# Editing an antibody Fv against a Sinocyclocheilus CARD domain-containing protein

The target was a CARD domain-containing protein from Sinocyclocheilus.

Target sequence: LKMAEIIVKNKLNLIKWLSSDHVILLQHVQVNQLIPTAQYRELMDMTGKDRVVIKLLDIILGKGENVCRDFLDLLKNDDVNELYPELRGWIKTVDTKDNALCTLIERPKLYSFIPYRHVKNRLKVHLVKLWLIFS

Starting Fv, numbered sequentially along each chain: VH: QVQLQESGPGLVKPSETLSLTCSVSGGPTDDVVYTWIRQPPGKGLEWVGYIDDDGNTGYNPSLKSRITISVAPSKNHFSLELTSMTAADTAVYYCARSSKQHRRRFKYWGQGTLVTVSS VL: DIVMTQSPVSLPVTPGEPASISCNSSQSLLNSKGINQLDWYLQKPGQSPKLMIYLVVVHNFGVPDRFSGSGSGTDFTLKISRVEAEDVGVYYCMQGLQEPPTFGPGTRVDIK

Backbone model:
């Protein structure tokens, strides 16, 4: 709820900041697998820049704290924020980290589509496997 | 919005040192990487090296002993010095800008400046 | 250094027809997160290179939908569904996985 609350509190600003470049944003959302491919295609087929961002934010809010965190982390990517000084300034103030132990445990969004032996960050992989087993 | 412009001599004698400057305007001055890339006439692109806003550098091993890249204290320009010039160094020299997160992705380029090495 | 190759060297195209450019790398371009570090640049006649597509598939700002990238590992393709006159130039693939980043030799697209 903490990450979702940040998104809700800033929703109007996020719509303003993200609408002009929503195609780049959606491509990054899809590459990072924050939403299913079917929802990505639906959003890409919509008209209305503000409508697309509104629907995306509502989808993200409905997917829970981890996806909300991953979305806020995505907004820290310079590919997304570099042309928008207000977004770039604001997102630097947003703390998306858990405490030290919790930040080492991530959902395996990307790793579920990559063979295990291709993952070079062995600590992340081990913690992700443990998280999957106990969640 | 972000603009880059190369400047320097168009003609350099063999064995002399090339000195180029890239002026930068617009965009943030923190968390940026500035890169030199060159293109011999009719040929492909070759990465020369970079400098970031903290002064950290990386140079192409093929040129490493001859390269110095520096950034002005104001951070509005950065420079390339390339020593012991030969005919093989004749090229269009581009400056480029990347974010520090993605230093090998060149989103912004200058127009390029031709440097000819000739007696 | 990672060697990049491209084919064809030259590609004359009738306007409105599709174009396809191949790029190959001497080793996999997947990084530790499983993301391919392969970008495409276009150098129009008399201009500096411009970033078109990055990470194989992501369109840079202002790049038309008729461009599409695909591929993984060592084999990559850039397609233009219907070539327009403004698409003329030299297309370079580039690996961003390691220093030095390296470019392919280029594919010249011309209107015949």

All structures and binding outcomes here came from computation, and none was measured experimentally.

## Heavy-chain CDR-H1 and CDR-H3

The first trial changed heavy-chain proline 28 to isoleucine in CDR-H1, and predicted affinity decreased sharply. Pro28 had only grazed target Arg88, yet the variant could not be placed reliably on the target. So faint a contact did not explain the loss, although proline's rigid ring may have helped shape the loop. The starting design remained the template, meaning the best design so far and the basis for the next trial.

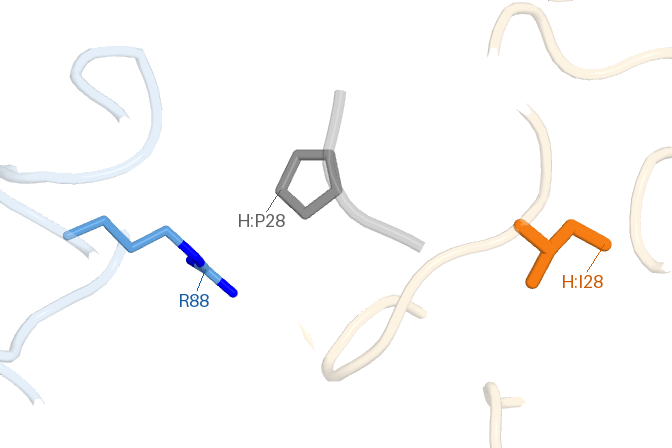
Heavy-chain proline 28 (gray) to isoleucine (orange), overlaid on the earlier pose, with target Arg88 in blue. Dashes in these pictures mark polar contacts in a single prediction; the text counts only contacts that most of the models share.

Changing heavy-chain lysine 107 to arginine in CDR-H3 was predicted to be helpful. Both side chains formed a salt bridge with target Asp79. Arginine's flat guanidinium group may have met the carboxylate with better geometry than lysine's amine. Arg107 became part of the template.

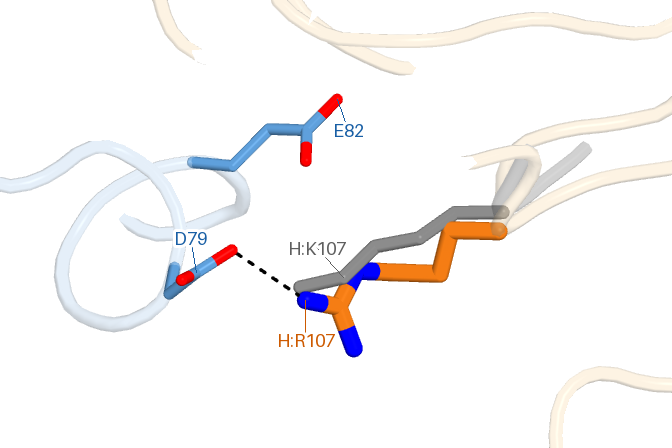
Heavy-chain lysine 107 to arginine, with target Asp79 and Glu82.

With heavy-chain arginine 97 to tyrosine, at the base of CDR-H3, the modelled interaction got weaker. Neither residue touched the target consistently, but the pose shifted and heavy-chain His102 came to rest against target Asp79. The cost was probably indirect, perhaps through altered support for the loop. Arg97 stayed.

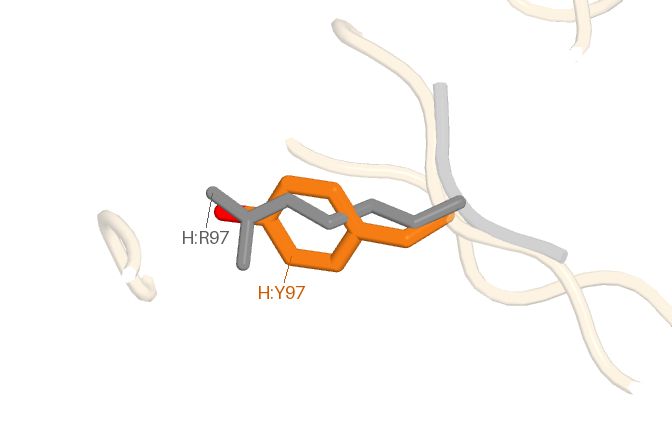
Heavy-chain arginine 97 to tyrosine, with the old binder overlaid on the new pose and no target residue near enough to draw.

Heavy-chain arginine 105 to lysine, also in CDR-H3, left predicted affinity about the same. Lysine preserved the salt bridge to target Asp79, and both it and heavy-chain His102 now leaned against that residue. Meanwhile, heavy-chain Ser99 lost its hydrogen bond to target Asp78. Either positive side chain seemed adequate here, and the template kept Arg105.

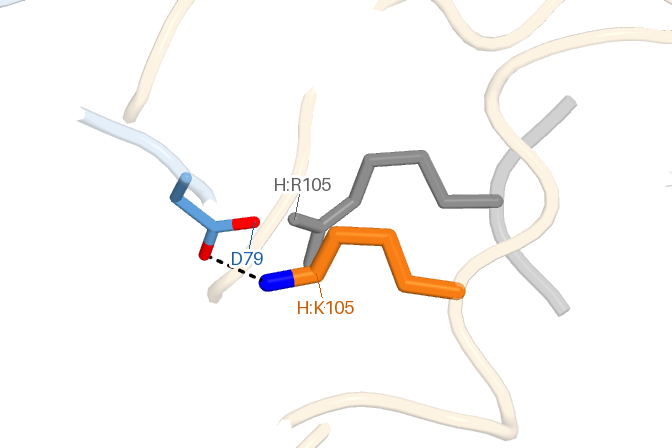
Heavy-chain arginine 105 to lysine, with target Asp79.

## CDR-L2 and its neighbors

A variant changing light-chain valine 58 to isoleucine in CDR-L2 was predicted to bind more tightly. Valine had sat against target Gln27, whereas isoleucine also reached His28 and Val31 on the same helix. The extra carbon probably filled space along the helix while keeping valine's branched, nonpolar character. This edit was carried forward.

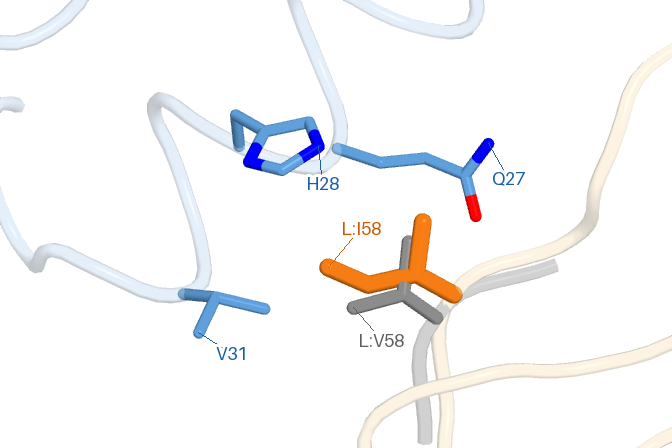
Light-chain valine 58 to isoleucine, with target Gln27, His28 and Val31.

The next trial combined heavy-chain histidine 102 to asparagine in CDR-H3 with light-chain valine 56 to alanine and histidine 59 to glutamine in CDR-L2. Predicted affinity increased. Heavy-chain His102 had hydrogen-bonded to target Asn77, and Asn102 kept that bond while also bonding to Asp79.

Light-chain position 56 had no lasting target contact before or after, and Gln59 retained the backbone hydrogen bond to target Gln27. Elsewhere, light-chain Ile35 settled against target Val31. The asparagine's added bond was a plausible contributor, but no edit was tested alone. All three entered the template.

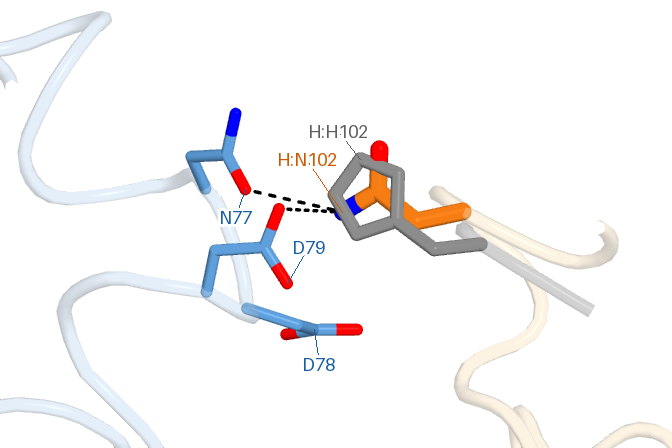
Heavy-chain histidine 102 to asparagine, with target Asn77, Asp78 and Asp79.

Three light-chain edits followed together: isoleucine 35 to methionine in CDR-L1, tyrosine 54 to methionine in the framework, and asparagine 60 to threonine in CDR-L2. The modelled interaction became much weaker, with no dependable pose. In the template, Ile35 touched target Val31 and Asn60 only brushed target Ile24, while Tyr54 hydrogen-bonded to target His28 and lay against both His28 and Asp79. Losing the tyrosine's ring and hydroxyl was a reasonable suspect, though the other edits could have contributed. None was kept.

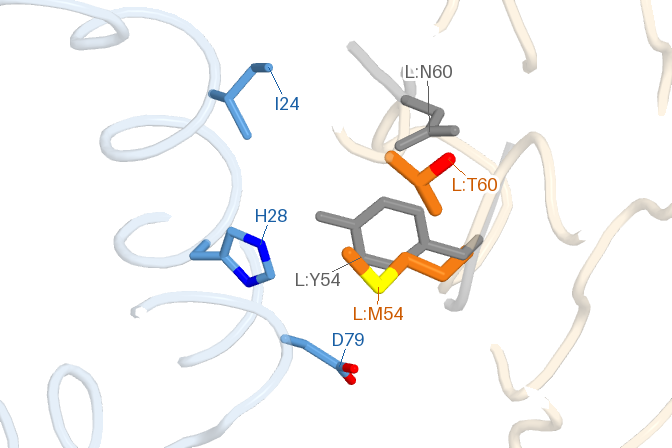
Light-chain tyrosine 54 to methionine and asparagine 60 to threonine, with target Ile24, His28 and Asp79.

## CDR-H3 and nearby light-chain positions

Heavy-chain serine 99 to asparagine and glutamine 101 to tryptophan in CDR-H3, together with light-chain tyrosine 54 to glycine, were predicted to be very harmful. Ser99 had nestled against target Asp78 and hydrogen-bonded to it, while Gln101 touched target Asn77 and bonded to the Asp78 backbone. The new pose was too uncertain to reveal contacts. Larger side chains may have crowded this polar patch, and glycine may have left a gap beside target His28. The template was unchanged.

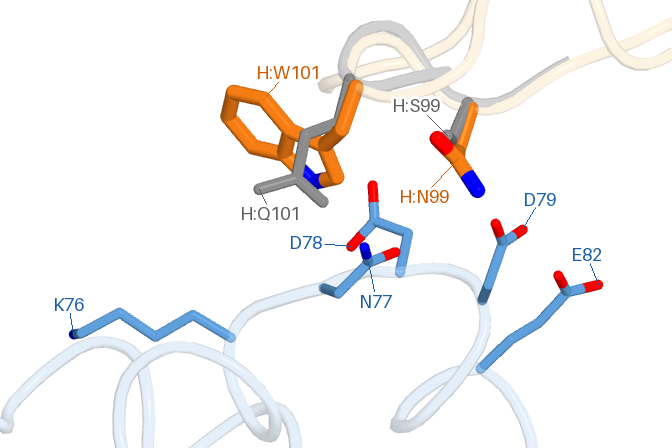
Heavy-chain glutamine 101 to tryptophan and serine 99 to asparagine, overlaid on the earlier pose, with target Lys76, Asn77, Asp78, Asp79 and Glu82.

When heavy-chain glutamine 101 to glutamate and arginine 105 to leucine were joined by light-chain isoleucine 35 to histidine, predicted affinity fell steeply. No trustworthy pose emerged. Judging from the template, glutamate would have put negative charge beside target Asp78, leucine could not have replaced the salt bridge to target Asp79, and histidine would have offered target Val31 a more polar partner. Any of these could have hurt, and the set was dropped.

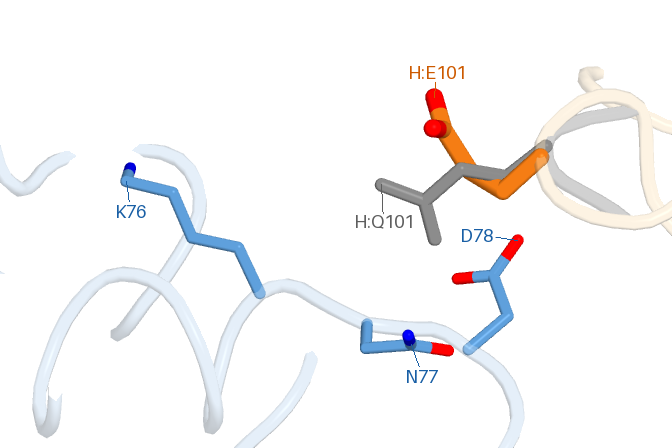
Heavy-chain glutamine 101 to glutamate, overlaid on the earlier pose, with target Lys76, Asn77 and Asp78.

Heavy-chain tyrosine 108 to methionine, at the end of CDR-H3, was predicted to be harmless but brought no gain. Tyr108 had hydrogen-bonded to target Glu82 in the starting design, but in this template it hardly reached that residue. Methionine made no persistent contact, so there was apparently little to lose. Tyr108 was retained.

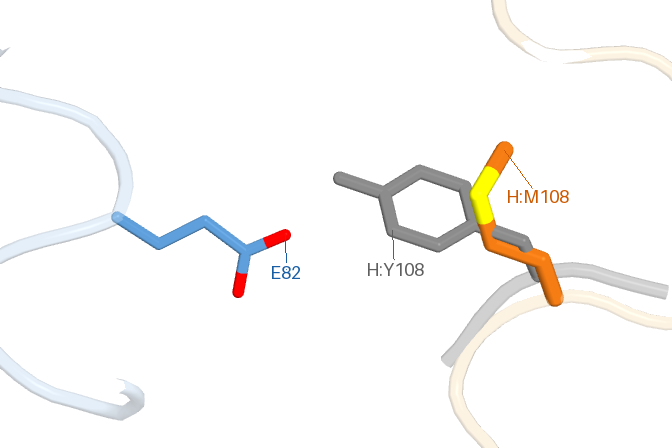
Heavy-chain tyrosine 108 to methionine, with target Glu82.

With heavy-chain glutamine 101 to aspartate alone, the Fv was predicted to bind more weakly. Aspartate kept the hydrogen bond to the backbone of target Asp78, but lost the packing against Asn77 and brought its negative charge close to that of Asp78. Repulsion and shorter reach were both likely costs, and the former also fitted the earlier glutamate-containing variant. Gln101 stayed.

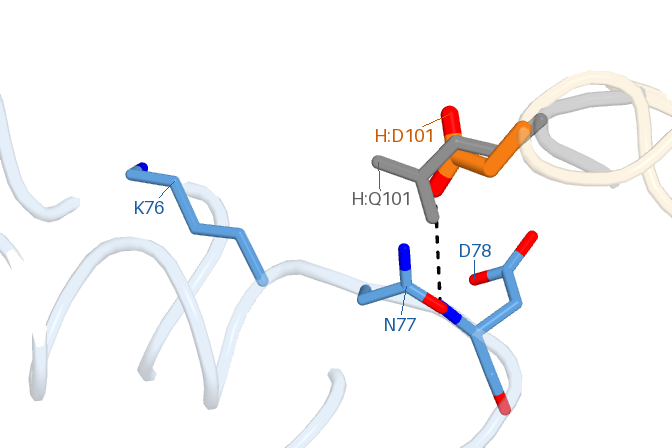
Heavy-chain glutamine 101 to aspartate, with target Lys76, Asn77 and Asp78.

## Heavy-chain loops and the CDR-L2 region

Another trial changed heavy-chain aspartate 31 to leucine in CDR-H1, heavy-chain serine 99 to alanine, and light-chain tyrosine 54 to phenylalanine. The modelled interaction got far weaker, and the variant's placement was unresolved. Each edit removed a polar group used in the template: Asp31 formed a salt bridge with target Lys92, Ser99 hydrogen-bonded to target Asp78, and Tyr54 did so to target His28. Keeping an aromatic ring at position 54 was not enough in this combination, though the individual costs could not be separated. The edits were discarded.

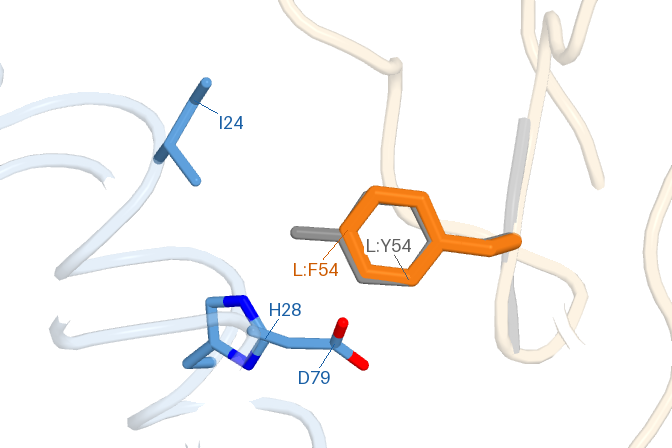
Light-chain tyrosine 54 to phenylalanine, with target Ile24, His28 and Asp79.

Combining heavy-chain arginine 107 to tyrosine with light-chain tyrosine 54 to arginine and valine 57 to leucine gave a large drop in predicted affinity. There was no credible pose to inspect. Tyrosine lacked the charge for Arg107's salt bridge to target Asp79, and arginine probably could not mimic Tyr54's fit against target His28 and Asp79. Val57, in CDR-L2, had only skimmed target Gln27 and Val31. No single edit could be blamed, and the template stood.

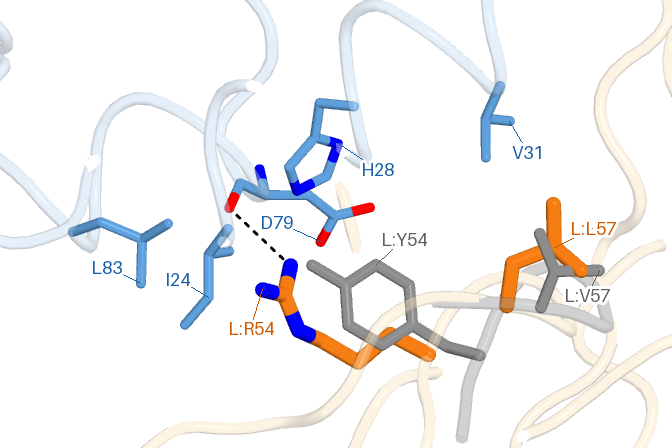
Light-chain tyrosine 54 to arginine and valine 57 to leucine, with target Ile24, His28, Val31, Asp79 and Leu83.

On its own, light-chain valine 57 to tryptophan was predicted to be harmful. Tryptophan pressed against target Val31, where valine had made only glancing contact, so the contacts did not explain the result. The bulky ring may have disturbed the surrounding loop. Val57 was kept.

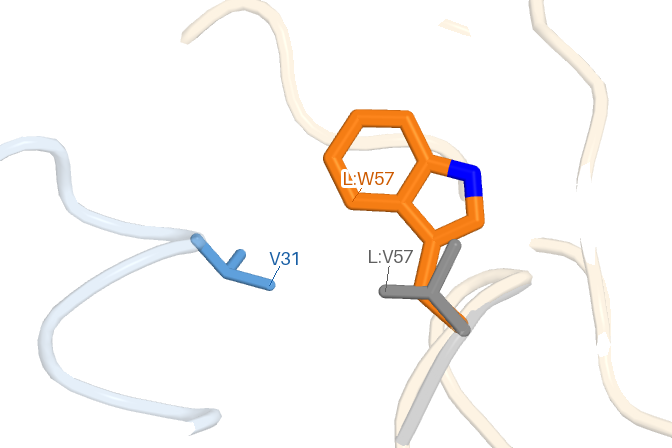
Light-chain valine 57 to tryptophan beside target Val31, with the old binder overlaid on the new pose.

## The whole interface

The best design came from the sixth trial. It carried heavy-chain Asn102 and Arg107 with light-chain Ala56, Ile58 and Gln59. Its interface was modelled with confidence, and it was predicted to bind far more tightly than the starting Fv.

Final sequence: VH: QVQLQESGPGLVKPSETLSLTCSVSGGPTDDVVYTWIRQPPGKGLEWVGYIDDDGNTGYNPSLKSRITISVAPSKNHFSLELTSMTAADTAVYYCARSSKQNRRRFRYWGQGTLVTVSS VL: DIVMTQSPVSLPVTPGEPASISCNSSQSLLNSKGINQLDWYLQKPGQSPKLMIYLAVIQNFGVPDRFSGSGSGTDFTLKISRVEAEDVGVYYCMQGLQEPPTFGPGTRVDIK

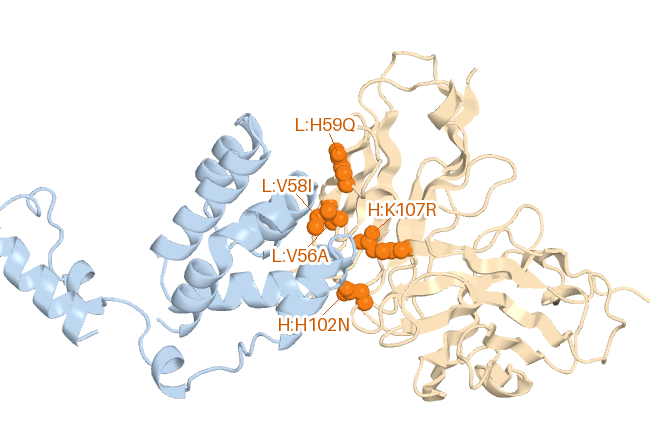
The final complex, with the target pale blue, the binder pale orange and the side chains that differ from the start as orange spheres.

The predictions favored a polar, positively charged CDR-H3 facing target Asn77, Asp78 and Asp79. On the heavy chain, that meant arginine at 107, arginine or lysine at 105, and neutral hydrogen-bonding side chains at Ser99, Gln101 and Asn102. Heavy-chain Asp31 supplied a negative partner for target Lys92, while position 108 tolerated methionine.

On the light chain, they favored medium-sized nonpolar side chains against the target helix, with Ile58 spanning Gln27, His28 and Val31, and Ile35 meeting Val31. Light-chain Tyr54 linked target His28 and Asp79, Gln59 made a backbone bond to target Gln27, and Phe61 rested against target Asp21. Every variant replacing Tyr54 was predicted to bind much more weakly, although each carried other edits too.

The models argued against negative charge at heavy-chain 101, isoleucine for heavy-chain Pro28, tyrosine for heavy-chain Arg97, tryptophan at light-chain 57, and removing several polar contacts at once. Overall, they favored modest edits that preserved existing contacts and extended them a little.